# A minibinder against a Streptococcus chemotaxis protein

The starting design is a 66-residue minibinder that lays three helices across a largely helical surface of its target, a Streptococcus chemotaxis protein, possibly shown here as one domain.

Target: MAKIEATKMGAETLRKLASDLKNSNDNLQICSNTLKSSILGLDNLGDFSVQIMDIVEQIAASQVQGSESVEQLCGRLNTLATKIESICDSL

Starting design: SEKLERIYSELSVLLSNNIYWSEEVKEKIVRLFYYAVVYSEDPTPENRRAAREALRALREAMEEEQ

The two are predicted to dock like this:
């Protein structure tokens, strides 16, 4: 009984880790979008603003690649948590 | 300035969590945005040249690492 409840707490810990990873990744995407808006708010840049936005897009592109890896990890963590819960419930 | 502080805040978060670019490239990104804001707020030929040189140096560093 105590070991089964401790194992279910492990599954909850995995789900919390997945949620924390997702939230951290979502915050980075929000920061990227906010930076784009801040650059667009700068005056007097002319065509130079297009070149700066290209740099922002390159930073954002590296964030997208990281986001895909985080989504895969989150999926694996939640799948493992579900498998653990299923085993515990069948005992 | 308020605009500079906001841009630095967002840029700091993005760059501190980015593992793709080297610290050298990240420093040049920060310099580019600094000079871009300076030029935006005070559009002198000197500030334009500084902003464009910062962009050139960044692009050269990015190409060297790719």

Binder helix 1 follows target Leu28 through Leu42, and the next loop meets target Ser62. Helix 2 covers a hydrophobic patch and reaches the target's loop at residues 42 to 45, while helix 3 rests on target Phe48 and Ile55. All structures and effects are computed rather than measured, with each effect judged from a predicted interface.

## Ala51 to Trp, Met62 to Asn

In helix 3, Ala51 sits against target Phe48, and Met62 grazes target Ile55 and Gln58. Could these mutations weaken the interaction?

Yes, predicted binding falls sharply, and no reliable placement emerges. Tryptophan may be too bulky beside target Phe48, though its effect is not isolated.

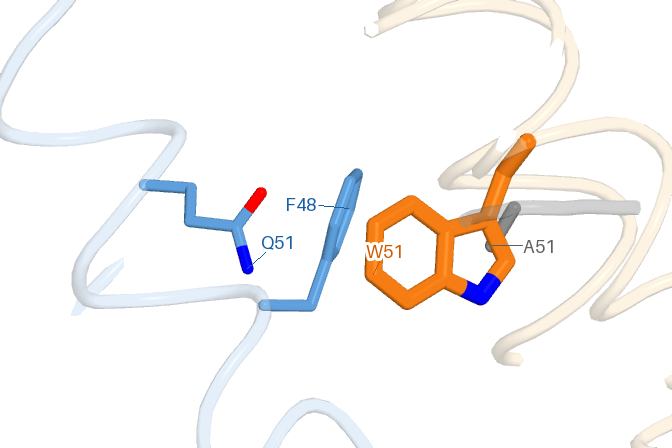
Ala51 to Trp near target Phe48 and Gln51, with the old side chain gray, the new one orange and target residues blue. Throughout, dashed lines are the polar contacts of just the one model drawn; the discussion ignores those that don't recur across predictions.

## Lys3 to Arg, Phe33 to Leu, Ser40 to Asp

Lys3, in helix 1, touches target Gly41 and Leu42. In helix 2, Phe33 covers target Ile39, Ile52 and Val56, and Ser40 hydrogen-bonds to target Asp43 and Asn44. What is the net effect on binding?

A predicted loss. Arg3 leaves target Leu42, Leu33 only skims its patch, and Asp40 keeps its hydrogen bonds but loses target Leu45. Thinner hydrophobic packing is a plausible cause.

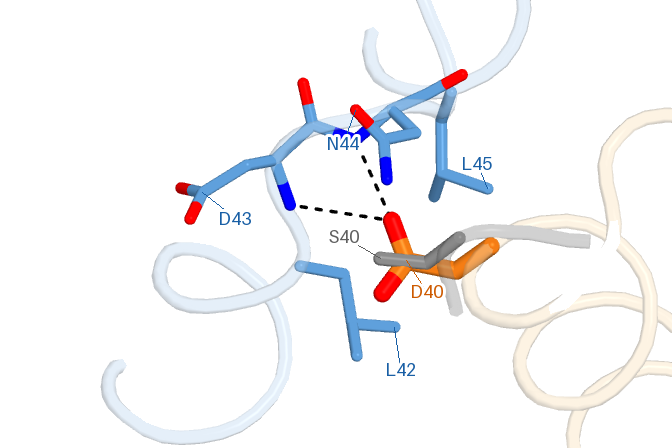
Ser40 to Asp beside target Leu42, Asp43, Asn44 and Leu45.

## Glu10 to Ser

Glu10, in helix 1, lies against target Thr34 and Leu35. Is serine likely to make the binder stickier?

Yes, it is predicted to be stickier. Ser10 adds target Cys31, and binder Trp21 reaches target Gln58 and Ile59. A small, uncharged residue probably lets the helix settle closer. This becomes the best design so far.

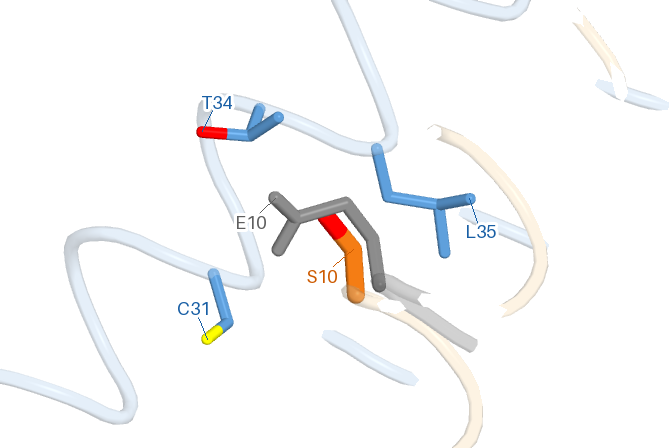
Glu10 to Ser beside target Cys31, Thr34 and Leu35.

## Lys3 to Ile, Phe33 to Tyr, Tyr39 to Ile

Lys3 hydrogen-bonds to target Gly41 and now forms a salt bridge with target Asp43. In helix 2, Phe33 covers the hydrophobic patch and Tyr39 meets target Leu45. Is this variant an upgrade or a downgrade?

A predicted downgrade. Tyr33 trades target Ile59 for Leu35, Ile39 adds target Phe48, and Ile3 loses both polar links. Those lost links, or a hydroxyl among hydrophobic groups, may be responsible.

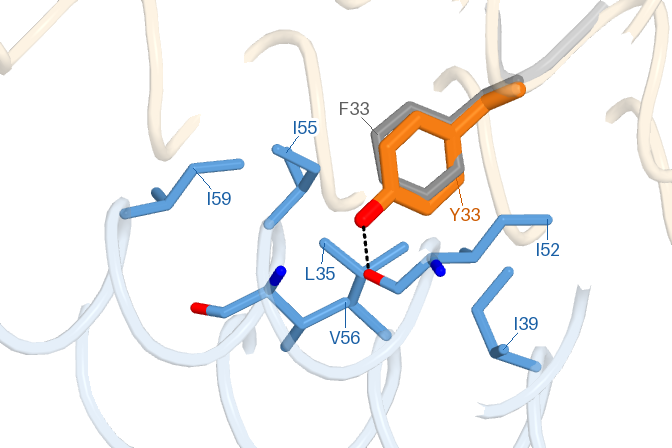
Phe33 to Tyr among target Leu35, Ile39, Ile52, Val56 and Ile59.

## Asn17 to Leu, Ala51 to Lys, Leu55 to Val

Asn17, in helix 1, touches target Leu28. Ala51 and Leu55 share target Phe48, and Leu55 also meets target Gln51 and Ile55. Could these mutations loosen the complex?

Yes, a large loss is expected, with no dependable bound arrangement. A long, charged lysine may suit target Phe48 poorly, and valine may leave a gap.

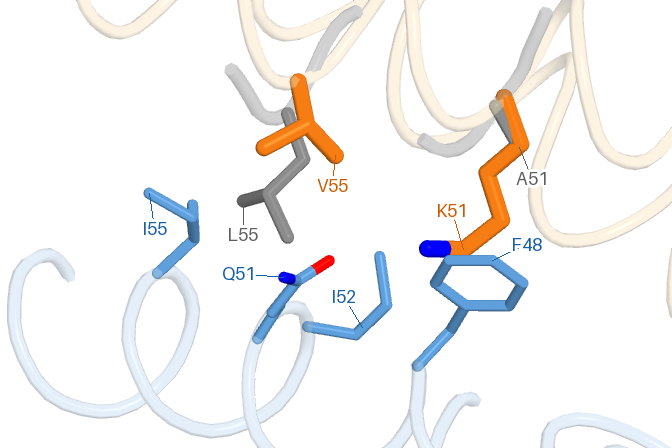
Leu55 to Val and Ala51 to Lys near target Phe48, Gln51 and Ile55.

## Asn17 to Met, Leu32 to Lys, Phe33 to Leu

Asn17 meets target Leu28, while helix 2 sets Leu32 on target Ile55 and Phe33 on the neighboring patch. What do these mutations do to binding overall?

They bring a large predicted loss and leave the binder's position uncertain. Burying a charge while removing the adjacent ring probably disrupts the hydrophobic center.

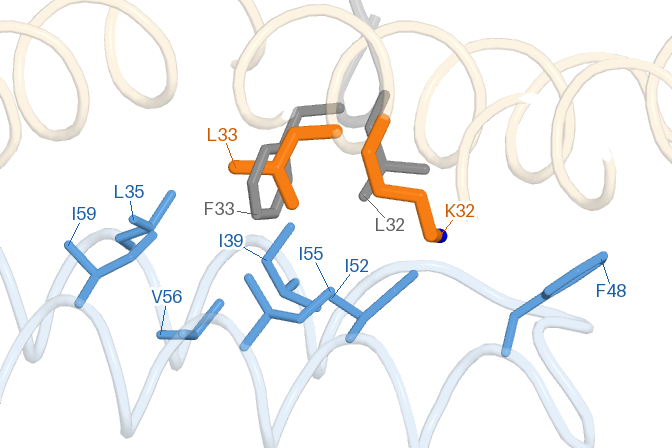
Phe33 to Leu and Leu32 to Lys near target Ile39, Ile52, Ile55 and Val56.

## Ile7 to Thr, Asn18 to Phe, Leu32 to Phe

Ile7, in helix 1, nestles among target Leu35, Ser38, Ile39 and Leu42. Loop residue Asn18 hydrogen-bonds to target Ser62, and Leu32 touches target Ile55. Is this variant likely to be stickier?

No, it is predicted to be less sticky. Phe32 adds target Phe48, Gln51 and Ile52, but Thr7 makes only glancing contact and Phe18 loses the hydrogen bond. These losses may outweigh the extra packing.

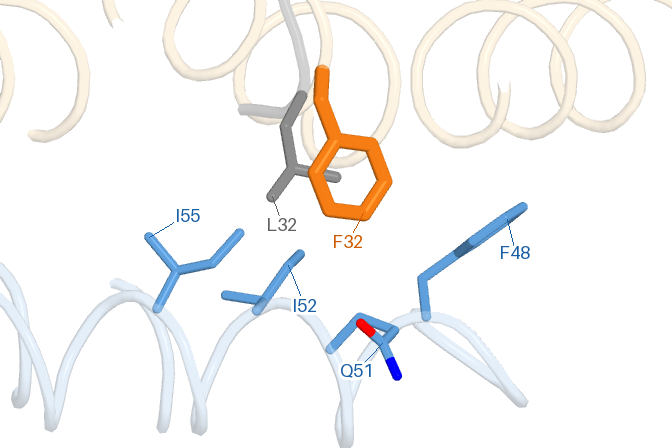
Leu32 to Phe beside target Phe48, Gln51, Ile52 and Ile55.

## Lys3 to Val, Leu14 to Ile

Lys3 engages the target loop. Farther along helix 1, Leu14 contacts target Cys31, Ser32, Leu35, Ile59 and Gln63. For binding, is this a step up or down?

Neither; the prediction is a sideways move, and the mutations are not kept. Val3 loses its polar links and Ile14 leaves target Ile59 and Gln63. New contacts from binder Arg6 and Leu11 may compensate.

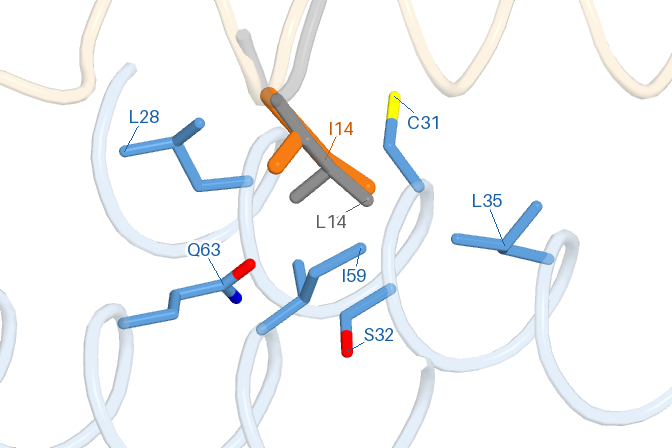
Leu14 to Ile near target Cys31, Ser32, Leu35, Ile59 and Gln63.

## Ser10 to Ala, Glu24 to Val, Met62 to Gln

Ser10 touches target Cys31, Thr34 and Leu35, and Met62 leans on target Gln58. Glu24, in helix 2, has no consistent target partner. Could these mutations weaken the interaction?

Unlikely; they are predicted to strengthen it, and all three carry forward. Ala10 retains target Cys31 and Thr34, Gln62 hydrogen-bonds to target Gln58, and Val24 stays unengaged. The new bond and alanine's preference for helices could both help.

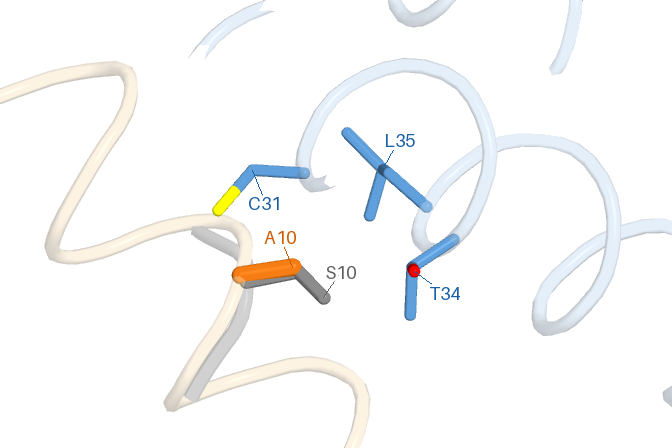
Ser10 to Ala beside target Cys31, Thr34 and Leu35.

## Tyr20 to Phe, Leu32 to Lys, Ser40 to Thr

Loop residue Tyr20 rests on target Ser62 and Gln65, Leu32 meets target Ile55, and Ser40 holds the target loop. What is the net effect?

A steep predicted loss, without a trustworthy placement. Both variants carrying Lys32 fare this way, suggesting that charge is unwelcome there, although neither isolates it.

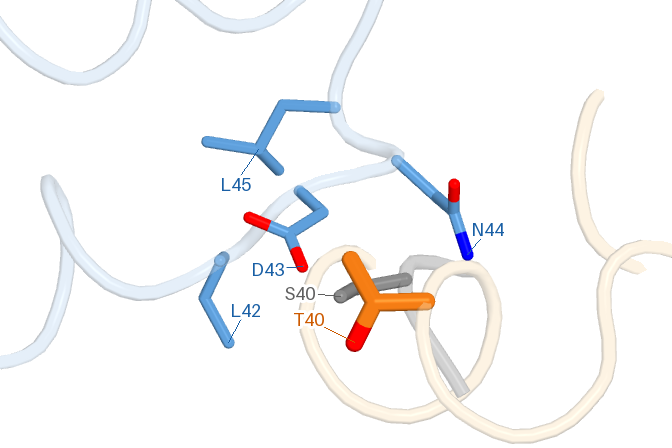
Ser40 to Thr near target Leu42, Asp43, Asn44 and Leu45.

## Arg6 to Lys, Trp21 to Phe

Arg6, in helix 1, touches target Thr34, and loop residue Trp21 covers target Gln58 and Ile59. Is the binder likely to become stickier?

Yes, modelled binding improves, making this the best design so far. Lys6 merely brushes target Ser38, while Phe21 meets target Ile59 and Ser62. Binder Ile29, Arg52 and Leu55 gain contacts, so the smaller ring may let helices 2 and 3 seat better.

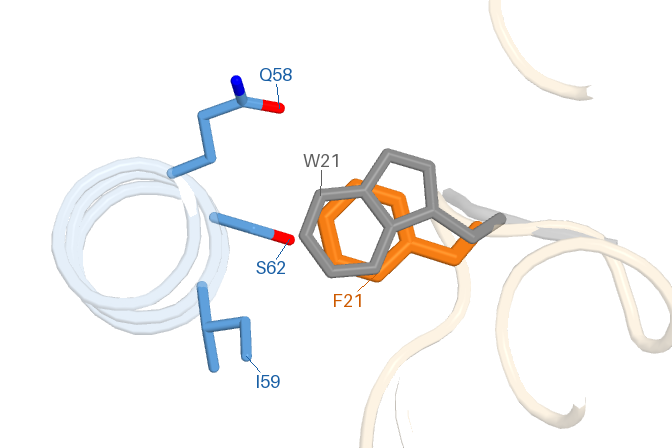
Trp21 to Phe beside target Gln58, Ile59 and Ser62.

## Phe21 to Leu, Ala51 to Leu, Arg52 to Lys

Phe21 touches target Ile59 and Ser62. Ala51 and Arg52 meet target Phe48, and Arg52 also makes a salt bridge to target Asp47 and a hydrogen bond to target Gln51. Is this an upgrade or a downgrade?

A computed downgrade. Leu51 and Lys52 stay on target Phe48, but both polar links vanish, and Leu21 leaves target Ile59. Shorter reach at positions 21 and 52 may explain the decline.

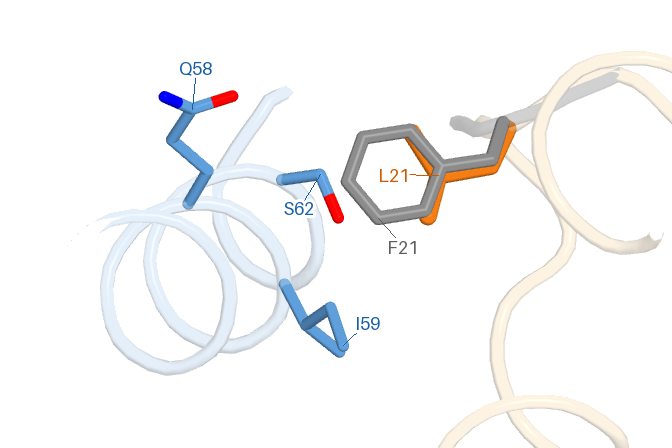
Phe21 to Leu near target Gln58, Ile59 and Ser62.

## Tyr20 to Leu, Ser40 to Leu

Tyr20 now lies over target Gln65 and Gly66, and Ser40 hydrogen-bonds to the target loop. Could two leucines weaken binding?

Yes, the expected loss is large. Leu20 contacts target Ser62 and Gln65, while Leu40 keeps only target Leu42. Bulk without a hydroxyl probably spoils the fit against the target loop.

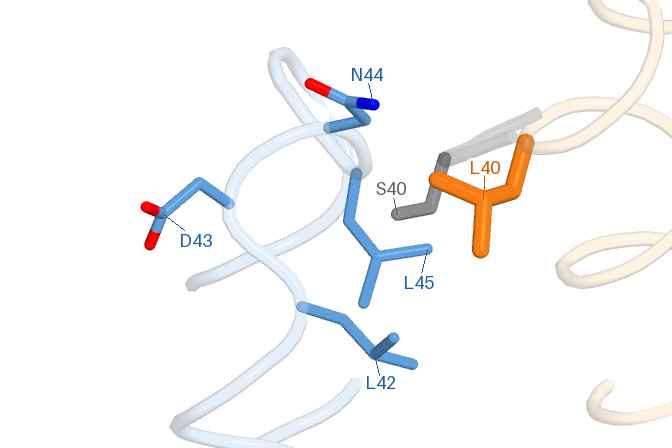
Ser40 to Leu beside target Leu42, Asp43, Asn44 and Leu45.

## Ala10 to Ser, Val13 to Leu

These helix 1 residues share target Cys31, and Ala10 also touches target Thr34 and Leu35. How does binding change on balance?

It is predicted to drop. Leu13 adds target Leu28, but Ser10 keeps only target Leu35 and helix 2 sheds contacts. Serine may suit this spot less than alanine, or the larger leucine may shift the binder.

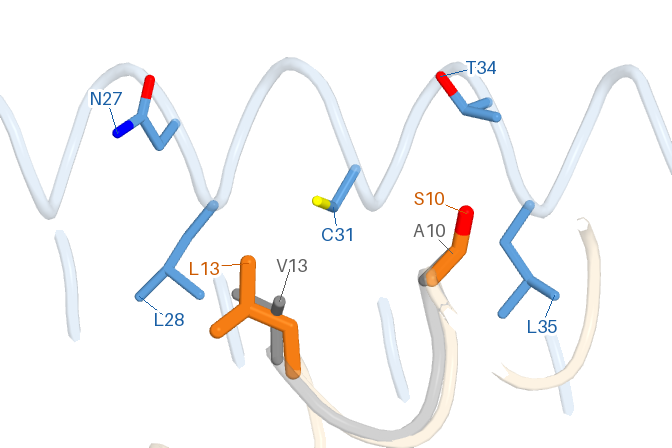
Ala10 to Ser and Val13 to Leu near target Leu28, Cys31, Thr34 and Leu35.

## Tyr20 to Leu

Tyr20 extends from the binder's loop across target Gln65 and Gly66. Is leucine alone likely to make the binder stickier?

No, it is expected to be less sticky. Leu20 touches only target Ser62. A flat ring probably covers the shallow surface at glycine better than a branched chain.

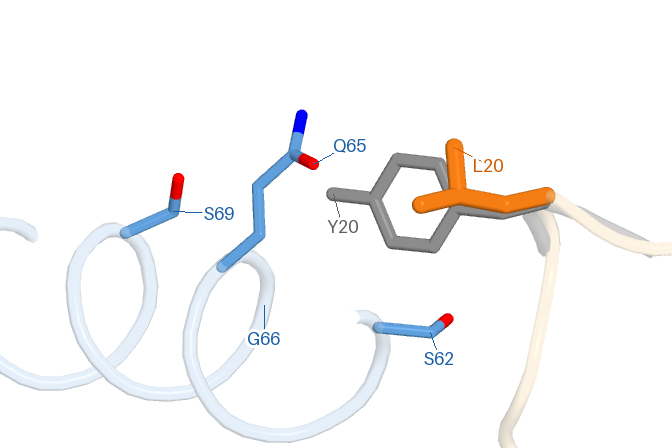
Tyr20 to Leu near target Ser62, Gln65, Gly66 and Ser69.

## Tyr20 to Leu, Ser40 to Ala, Ala51 to Gly

Tyr20 covers target Gln65 and Gly66, Ser40 bonds to the target loop, and Ala51 meets target Phe48. Is this variant a step up or down?

A predicted step down. Leu20 moves to target Gln58, while Ala40 and Gly51 make only faint contact. Leu20 is unfavorable alone, and the lost hydrogen bonds may contribute.

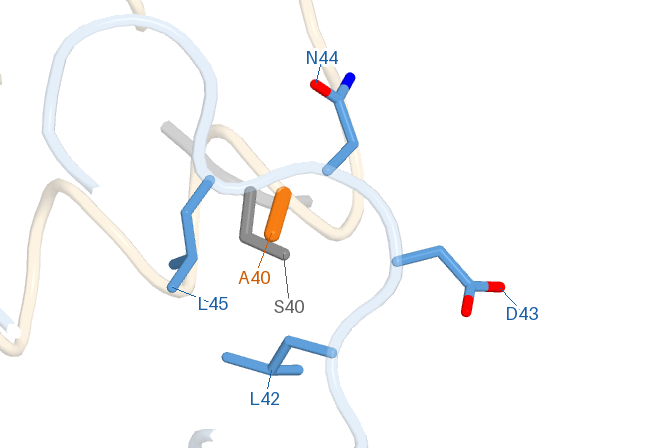
Ser40 to Ala beside target Leu42, Asp43, Asn44 and Leu45.

## Lys3 to Tyr

Early in helix 1, Lys3 hydrogen-bonds to the backbone of target Gly41. Could tyrosine weaken the interaction?

Yes, computed binding weakens. Tyr3 lies against target Ser38, Gly41 and Leu42 without that bond. Since the Val3 variant loses it with little net change, the ring's bulk may also matter; the contacts do not settle this.

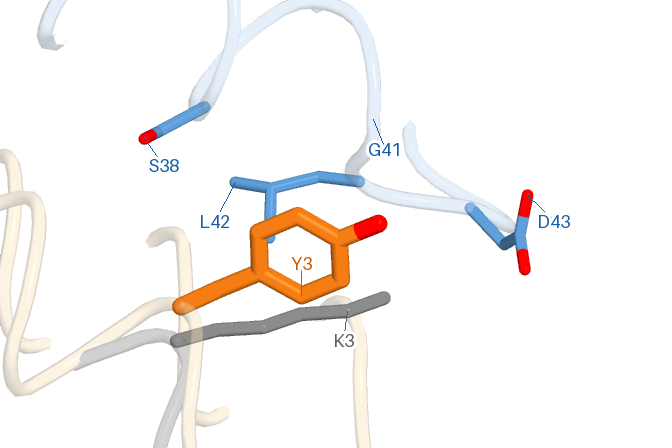
Lys3 to Tyr near target Ser38, Gly41, Leu42 and Asp43.

## Val13 to Ile, Arg48 to Tyr, Ala51 to Gly

Val13 touches target Cys31. In helix 3, Arg48 has no lasting target contact and Ala51 meets target Phe48. What is the net effect on binding?

A predicted loss. Ile13 keeps target Cys31 and Tyr48 hydrogen-bonds to target Asp47, but Gly51 scarcely reaches target Phe48. Glycine may leave a cavity and loosen the helix.

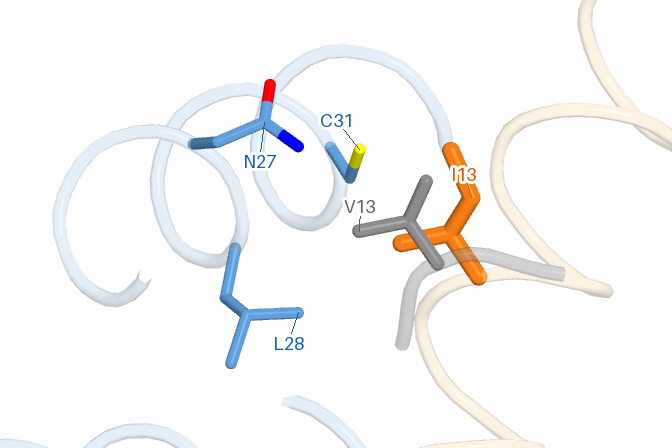
Val13 to Ile beside target Asn27, Leu28 and Cys31.

## Ser40 to Ala, Ala51 to Gly

Ser40 hydrogen-bonds to target Asp43 and Asn44, and Ala51 rests on target Phe48. Is trimming both likely to make the binder stickier?

No, weaker binding is predicted. Ala40 keeps only target Leu42, and Gly51 grazes target Phe48. Tyr20 is unmutated here, so the hydroxyl, the methyl or both appear to matter in their own right.

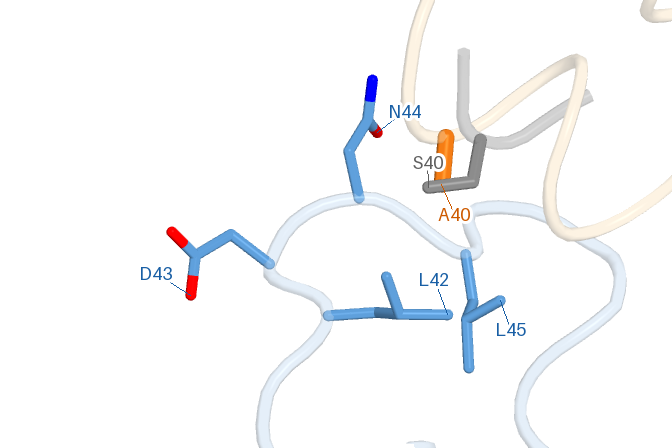
Ser40 to Ala near target Leu42, Asp43, Asn44 and Leu45.

## What this target wants from a binder

The best design overall carries Arg6 to Lys, Glu10 to Ala, Trp21 to Phe, Glu24 to Val and Met62 to Gln. It is predicted to bind far better than the start, with a confidently modelled interface.

Final design: SEKLEKIYSALSVLLSNNIYFSEVVKEKIVRLFYYAVVYSEDPTPENRRAAREALRALREAQEEEQ

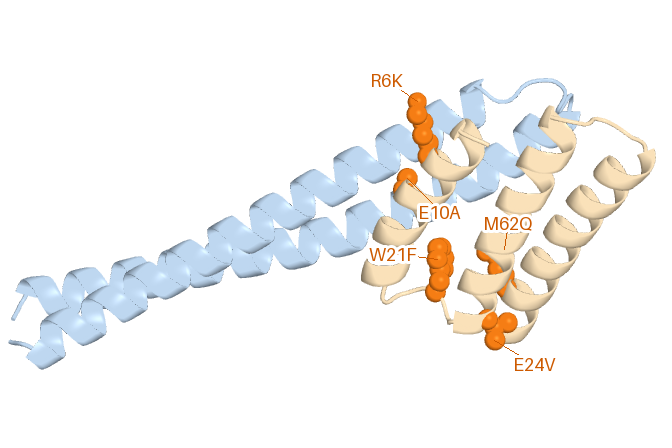
The final complex, with the target pale blue, the binder pale orange and side chains that differ from the start as orange spheres.

The predictions favor a hydrophobic center, with binder Ile7, Leu14, Leu32, Phe33 and Leu55 covering target Leu35, Ile39, Ile52, Ile55 and Ile59. Small residues suit the close approaches: alanine at binder positions 10 and 51, and serine at 40 to hydrogen-bond with the target loop. The binder's own loop does best with single aromatic rings, Tyr20 and Phe21. Around the rim, binder Lys3, Asn18, Arg52 and Gln62 supply polar links to target Gly41, Ser62, Asp47 and Gln58, respectively.

The predictions disfavor leucine at binder position 20 and tyrosine at 3. Less directly, because those mutations come in combinations, they argue against charge at 32, losing the ring at 33, replacing serine at 40, and either bulk or glycine at 51.